Interviewer: Which surface of the target does this nanobody cover?

Designer: It covers a strand, the end of a helix and nearby acidic loops on an FDX-ACB domain-containing protein from Alistipes. Every structure and binding outcome here is a computer prediction, with nothing measured.

Interviewer: The target sequence is MYLCFICQSEWTMYGVRDRLSAVLRRLKVKYISEPFYPASCRKFSVPKSEPSEYGVEFHIRIDPDDPRRSEVRQAAQHIADAAEEVIRLDIRM

The starting nanobody is QVQLQESGGGLVQAGGSLRLSCAASGTLSRVRRRGWYRQAPGKERELVAGIYRSGRTEYADSVKGRFTISRDNAKNTVYLQMNSLKPEDTAVYYCAVRKLVLSGDKGPGTYWGQGTQVTVSS

This is the structural model for those sequences.
């Protein structure tokens, strides 16, 4: 499972990284996260991002039929909806 | 799905003031930021000022203390008050709306106005 937040500020990017990481640890799901800047350096992932935007990618180890996939997706959507500086959320199952 | 109409640009002497307006219509759900960008000839478009859903504001360092962004939610209009204008503020100013983009969304992340010329003479 791949998941990416695009954020307007570095502070918000680290904030959403930490919030989703806490959810993944609570669910006992293995993952890695990778901050990146500028978001335009990942052109394939974020073709319409602005050069001043910050990103964080999550690579989440979870089986396709695991019910925790839906819980992770819902948590990520809630984090993005709540954080006014989150510009984009990409989720690839 | 968002339409933006800018007004208030023009020619002004250094030290002068202008007020830009941007009326928005259409679907305004999941708007994260409304604001103003500018683009001078031969330069990249840059954020000048933004206002978030909460009312929080942000400014480029080059305009802090001189420019003020504000809104009128009843009119779906955002304003940029530009004071103490300098020749380096000369640019085309674009109103913009930045929306949250989720996987599967077909619309653009940013909606743009047509732009209004601001020229500051020395």
């Amino acid at each position: 499972m791949y998941l990416c937040f695009i954020c307007q500020s570095e502070w918000t990017m680290y904030g959403v990284r930490d919030r989703l990481s806490a959810v993944l640890r609570r669910l006992k799901v293995k993952y890695i996260s990778e901050p990146f800047y500028p978001a335009s350096c990942r052109k394939f992932s974020v073709p319409k991002s602005e050069p001043s935007e910050y990103g964080v990618e999550f690579h989440i180890r979870i089986d396709p039929d695991d019910p925790r996939r839906s819980e992770v997706r819902q948590a990520a959507q809630h984090i993005a909806d709540a954080a006014e500086e989150v510009i984009r959320l990409d989720i690839r199952m | 799905q968002v339409q933006l109409q800018e007004s208030g640009g023009g020619l002004v002497q250094a030290g002068g003031s202008l007020r830009l307006s941007c009326a928005a219509s259409g679907t305004l759900s999941r708007v994260r930021r409304r604001g103003w960008y500018r683009q001078a000839p031969g330069k990249e478009r840059e954020l000048v000022a933004g206002i978030y859903r909460s009312g929080r504001t942000e400014y480029a360092d080059s305009v802090k203390g001189r420019f003020t962004i504000s809104r009128d939610n009843a009119k779906n209009t955002v304003y940029l008050q530009m004071n103490s204008l300098k020749p380096e503020d000369t640019a085309v100013y674009y109103c913009a709306v930045r929306k949250l983009v989720l996987s599967g969304d077909k619309g653009p992340g940013t909606y743009w106005g047509q732009g209004t010329q601001v020229t500051v003479s020395s």

How do they meet?

Designer: In the binder's CDR3, V101 and S103 pair backbone to backbone with the target strand at I87 and L89, with L100 and L102 alongside. Binder arginines R30 and R32 form salt bridges to target D81, R33 to E50, R56 to E84 and E85, and R98 to E53.

Interviewer: The first round mutates the binder with Y52K, R98E and S103H. Is this variant a stronger binder?

Designer: No, it is predicted to be weaker. Originally, Y52 rests against target E84 and E85, R98 pairs with target E53, and S103 bonds to the strand. The variant has no reliable placement, so its contacts are unknown. Glutamate near E53 could be repelled, but that mutation isn't isolated.

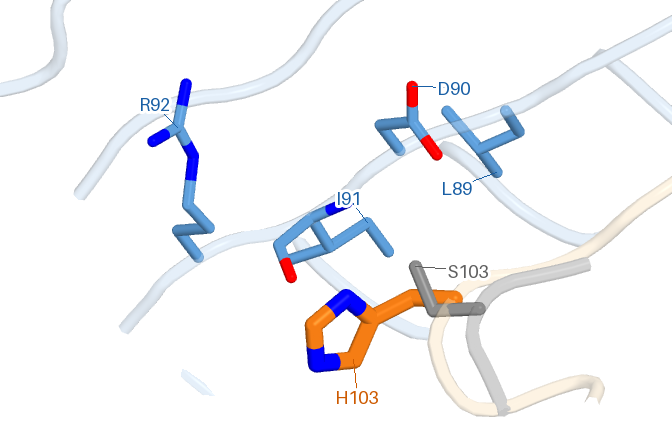
S103H is shown near target L89, D90 and I91, with the old side chain gray, the new one orange and target residues blue. In every panel, a dashed line is a polar contact in that particular model; the text counts only contacts that most of the models share.

Interviewer: Is R33I with R53W favourable or unfavourable for binding?

Designer: Neither; it looks neutral in the prediction, so the start remains the best design so far. Binder position 33 trades its salt bridge with target E50 for contact with Q8. R53 only grazes target D81 and E84, and tryptophan finds no lasting partner. Elsewhere, R32 and R98 gain hydrogen bonds to target A83 and Q8 respectively, while S54 loses its backbone bond to target E84. Gains and losses may cancel.

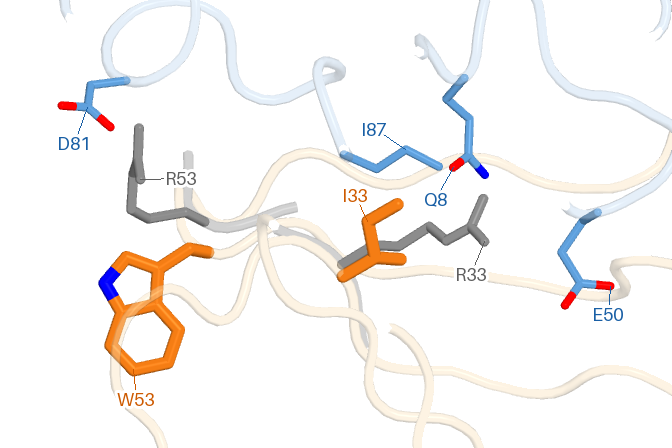
R33I and R53W are shown with target Q8, E50, D81 and I87.

Interviewer: Do R30D, E58H and R98Y together favour binding or disfavour it?

Designer: They are predicted to disfavour it, and no dependable complex emerges. Binder E58 has no stable contact to lose, but the arginines supply salt bridges to target D81 and E53. Placing aspartate near D81 plausibly turns attraction into repulsion.

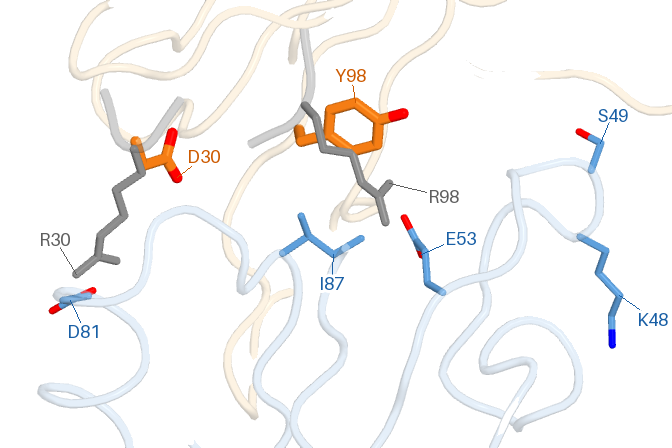
R98Y and R30D are shown with target S49, E53, D81 and I87.

Interviewer: In deciding what to keep, should we expect Y52W, E58Y and S103L to bind worse than the best design so far?

Designer: Yes, worse is the prediction, with the new contacts unresolved. Each side chain grows. The binder's small, polar S103 bonds to the backbone of target L89 and I91, where leucine may fit poorly, though the aromatic mutations could also contribute.

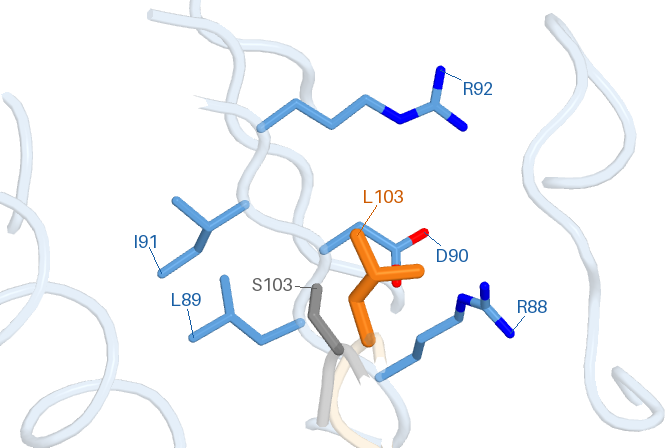
S103L is shown beside target R88 through R92.

Interviewer: How would you classify binding with R32N and L100F: increased, decreased or unchanged?

Designer: Decreased, as computed. Binder R32 reaches the backbone of target A80, D81 and V86, while L100 nestles against target V86, I87 and R88. Asparagine may be too short and phenylalanine too broad, but there is no trustworthy arrangement to check.

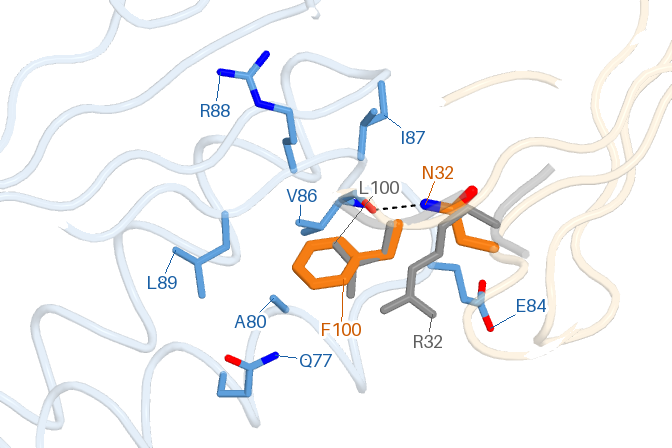
L100F and R32N are shown with target A80, E84, V86, I87 and R88.

Interviewer: Does Y52W with L100V make a stronger binder?

Designer: No, it is modelled as weaker, and its position on the target is uncertain. Valine keeps leucine's hydrophobic character but has less reach toward the target strand. Tryptophan also alters the ring lying against target E84 and E85, so either could be responsible.

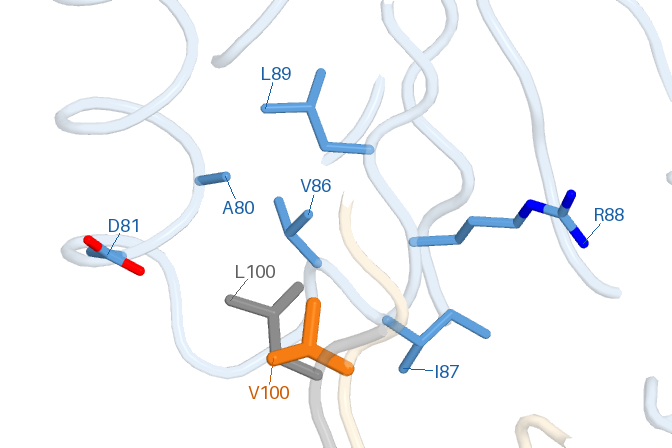
L100V is shown with target A80, D81 and V86 through L89.

Interviewer: Is R33K with S103R favourable or unfavourable?

Designer: Unfavourable, by prediction, with no clear binding geometry. Lysine retains the charge that pairs with target E50, whereas arginine puts a long chain where serine sits by target L89 and I91. Crowding would fit the histidine and leucine results at binder position 103, although those also involve other mutations.

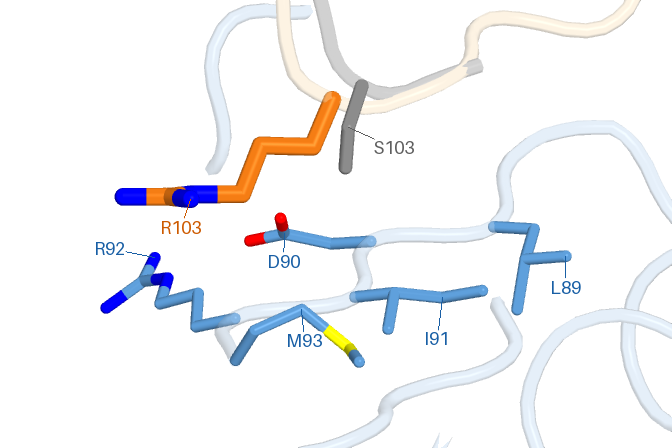
S103R is shown beside target L89 through M93.

Interviewer: Does R56N with L100R favour binding or disfavour it?

Designer: It disfavours predicted binding. Asparagine removes the charge facing target E84 and E85, while arginine brings charge to leucine's place against target V86 and I87. Both seem poor matches, though the resulting contacts can't be established.

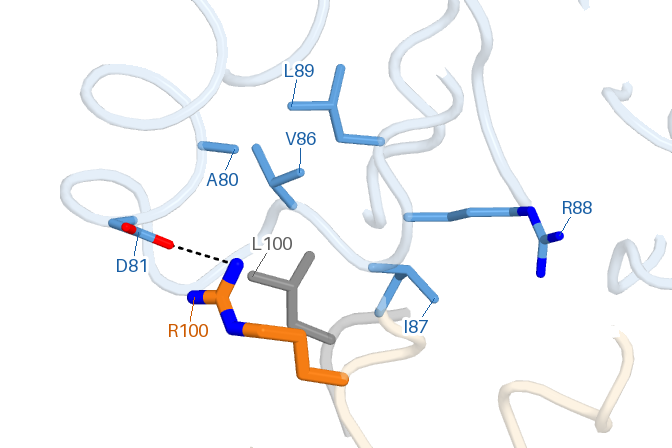
L100R is shown with target A80, D81 and V86 through L89.

Interviewer: Should R30Y, Y52G and L102Y bind worse than the design we are keeping?

Designer: Yes, they are expected to, and the variant finds no convincing fit. Tyrosine cannot reproduce R30's salt bridge to target D81, glycine removes the ring against target E84 and E85, and a larger ring replaces the leucine touching target L89. Their effects can't be separated.

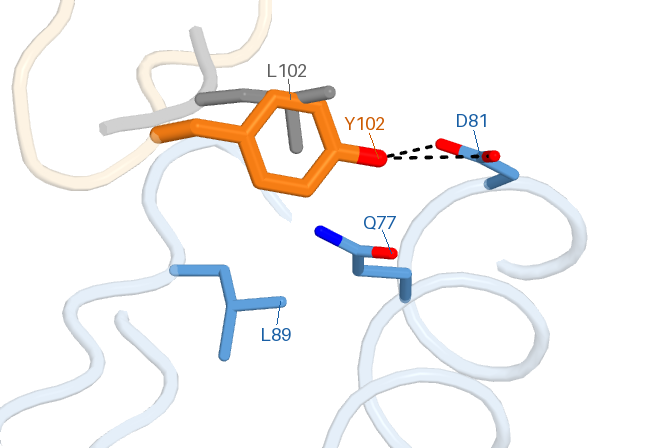
L102Y is shown with target Q77, D81 and L89.

Interviewer: With L100P alone, is binding increased, decreased or unchanged?

Designer: Decreased in the prediction, and the complex becomes uncertain. Proline gives up leucine's reach across target V86, I87 and R88. It also constrains the backbone beside binder V101, which may disturb the pairing with the target strand.

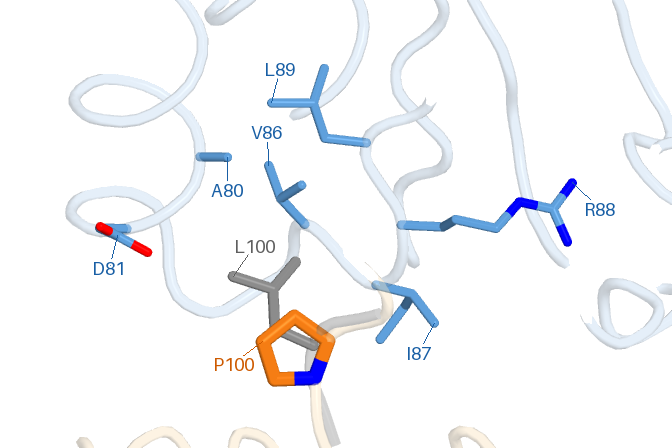
L100P is shown with target A80, D81 and V86 through L89.

Interviewer: Is the R56E variant a stronger binder?

Designer: No, it is predicted to be weaker, so the starting design still stands. Arginine forms salt bridges with target E84 and E85, and reversing its charge leaves no credible docking. Lost attraction, probably compounded by repulsion, also fits the earlier round containing R56N.

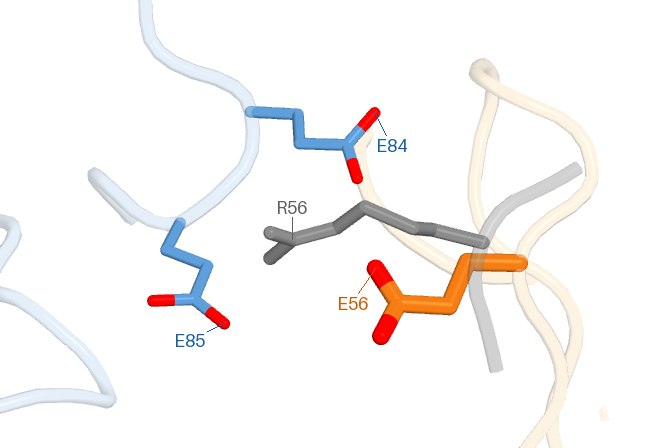
R56E is shown with target E84 and E85.

Interviewer: Is R32K favourable or unfavourable for binding?

Designer: Favourable, as modelled, and this becomes the best design so far. Arginine bonds to the backbone of target A80, D81 and V86 and forms a salt bridge with D81. Lysine bonds to the backbone of A80, D81 and A83, while binder R53 takes up a salt bridge with D81. Binder S54 loses its backbone bond to target E84. Lysine's compact charged tip may suit the carbonyls exposed at the helix end.

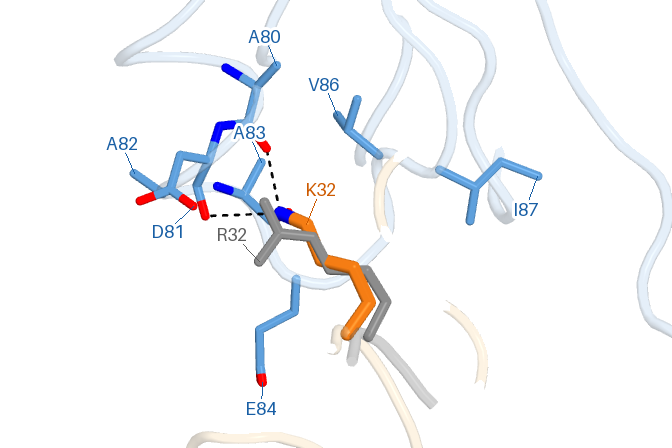
R32K is shown with target A80 through E84, V86 and I87.

Interviewer: On top of R32K, do R98L, V101I and G104S favour binding or disfavour it?

Designer: They favour it in the prediction, and all are carried forward. Binder position 98 moves from touching target I87 to lying against E50. Isoleucine at 101 preserves the strand pairing and contact with target R88, and also reaches P47. Position 104 stays without a regular partner. Binder K32 and L100 now lean on target D81, and framework W112 meets target S49. Fuller packing may explain the gain, but no single mutation can claim it.

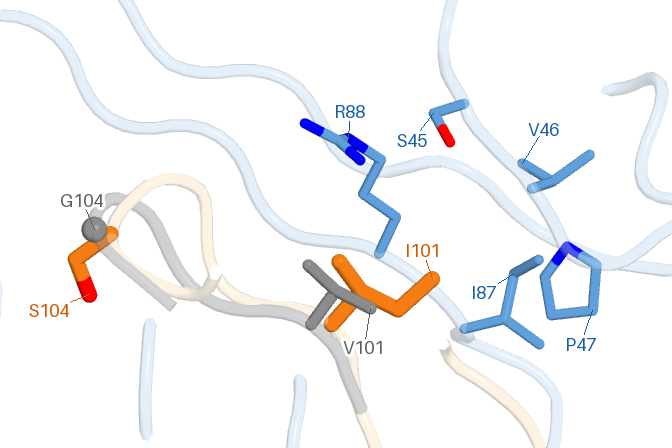
V101I and G104S are shown with target S45, V46, P47, I87 and R88.

Interviewer: Should adding T110Y make binding worse than in the best design so far?

Designer: Yes, the prediction is far worse, so threonine stays. It only brushes target P47, S49 and E50, and tyrosine makes no persistent contact. Binder L98 loses target E50, W112 loses S49, and K32 loses a bond to the V86 backbone that it makes in the best design so far. The large ring may unsettle its neighbours.

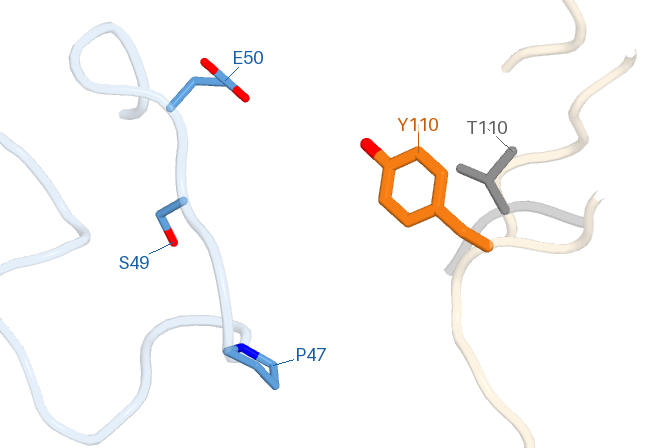
T110Y is shown with target P47, S49 and E50.

Interviewer: How would you classify the effect of E58K with K106P?

Designer: Predicted binding is increased, and both are kept. Neither position holds a target contact before or after, although binder T110 now settles against target P47. The contacts don't really explain this gain.

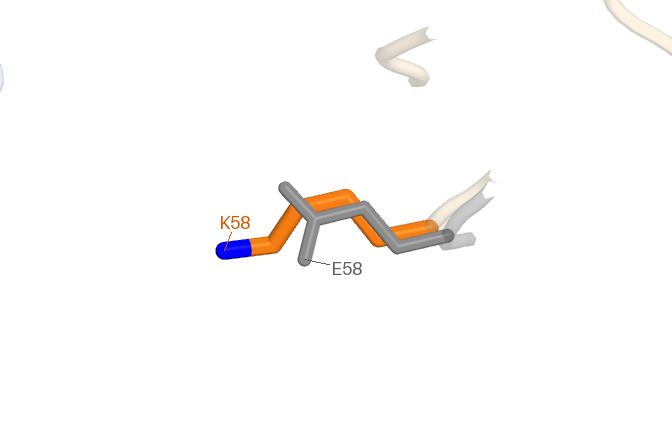
E58K is shown, with no target residue close enough to be drawn.

Interviewer: Does adding R30Y, R56F and L100Y give a stronger binder?

Designer: No, it is computed to be far weaker, with no reliable placement, and is dropped. Binder R30 by now only skims target D81, but R56 pairs with target E84, and L100 fits among target A80, D81, V86, I87 and R88. Lost charge and crowding are both plausible causes.

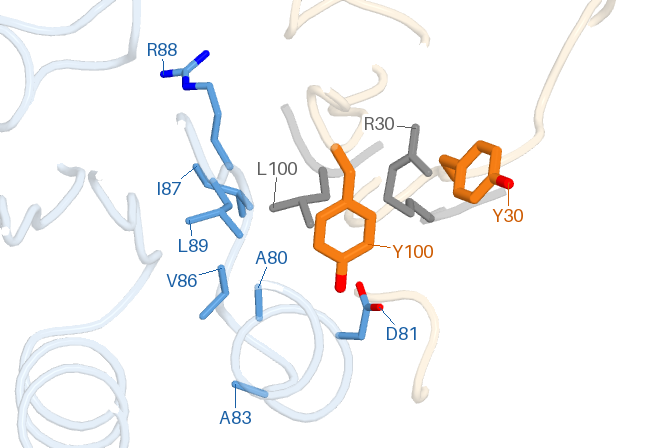
L100Y and R30Y are shown with target A80, D81, A83 and V86 through L89.

Interviewer: Is R30F with L100W favourable or unfavourable?

Designer: Strongly unfavourable in the prediction, so neither is kept. The new contacts are undetermined. Binder R56 is intact this time and R30 has little contact to lose, which suggests, without isolating it, that tryptophan overfills leucine's space between the target helix and strand.

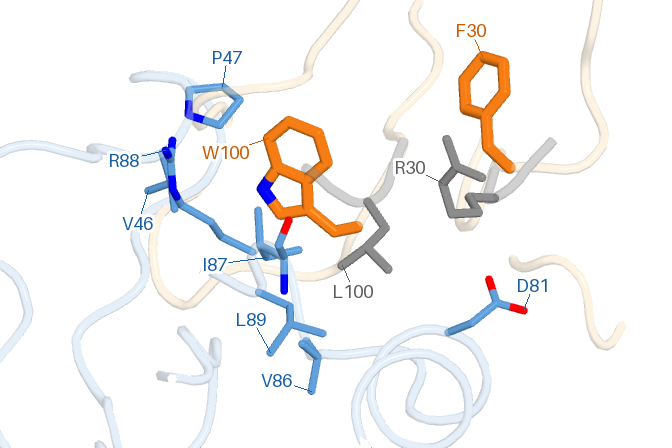
L100W and R30F are laid onto the earlier design's pose, with target P47, D81 and V86 through L89.

Interviewer: Which design is best overall?

Designer: The one carrying R32K, E58K, R98L, V101I, G104S and K106P, which is predicted to bind far better than the start. Its sequence is QVQLQESGGGLVQAGGSLRLSCAASGTLSRVKRRGWYRQAPGKERELVAGIYRSGRTKYADSVKGRFTISRDNAKNTVYLQMNSLKPEDTAVYYCAVLKLILSSDPGPGTYWGQGTQVTVSS

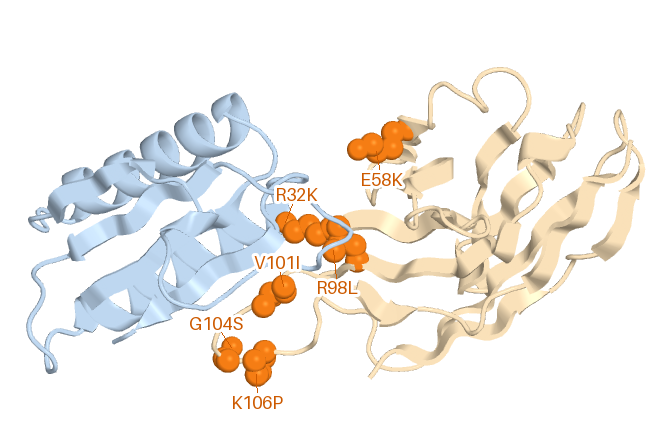
The final complex is shown with the target pale blue, the binder pale orange and side chains that differ from the start as orange spheres.

Interviewer: What does this target want from a binder?

Designer: The predictions favour a CDR3 that pairs with the target strand at I87 through I91. On the binder, that means leucine at 100, aliphatic side chains at 101 and 102, and a small serine at 103. They also favour positive charge along the helix end and acidic loop: lysine at 32 for the target backbone, with arginines at 53 and 56 for target D81 and E84. Binder Y37, L98, T110 and W112 cover the target loop around P47, S49 and E50, where binder R33's salt bridge appears replaceable.

The clearest things to avoid in the binder are glutamate at 56, proline at 100 and tyrosine at 110. Other replacements for L100 and larger residues at 103 also look risky, though that evidence comes from combined mutations.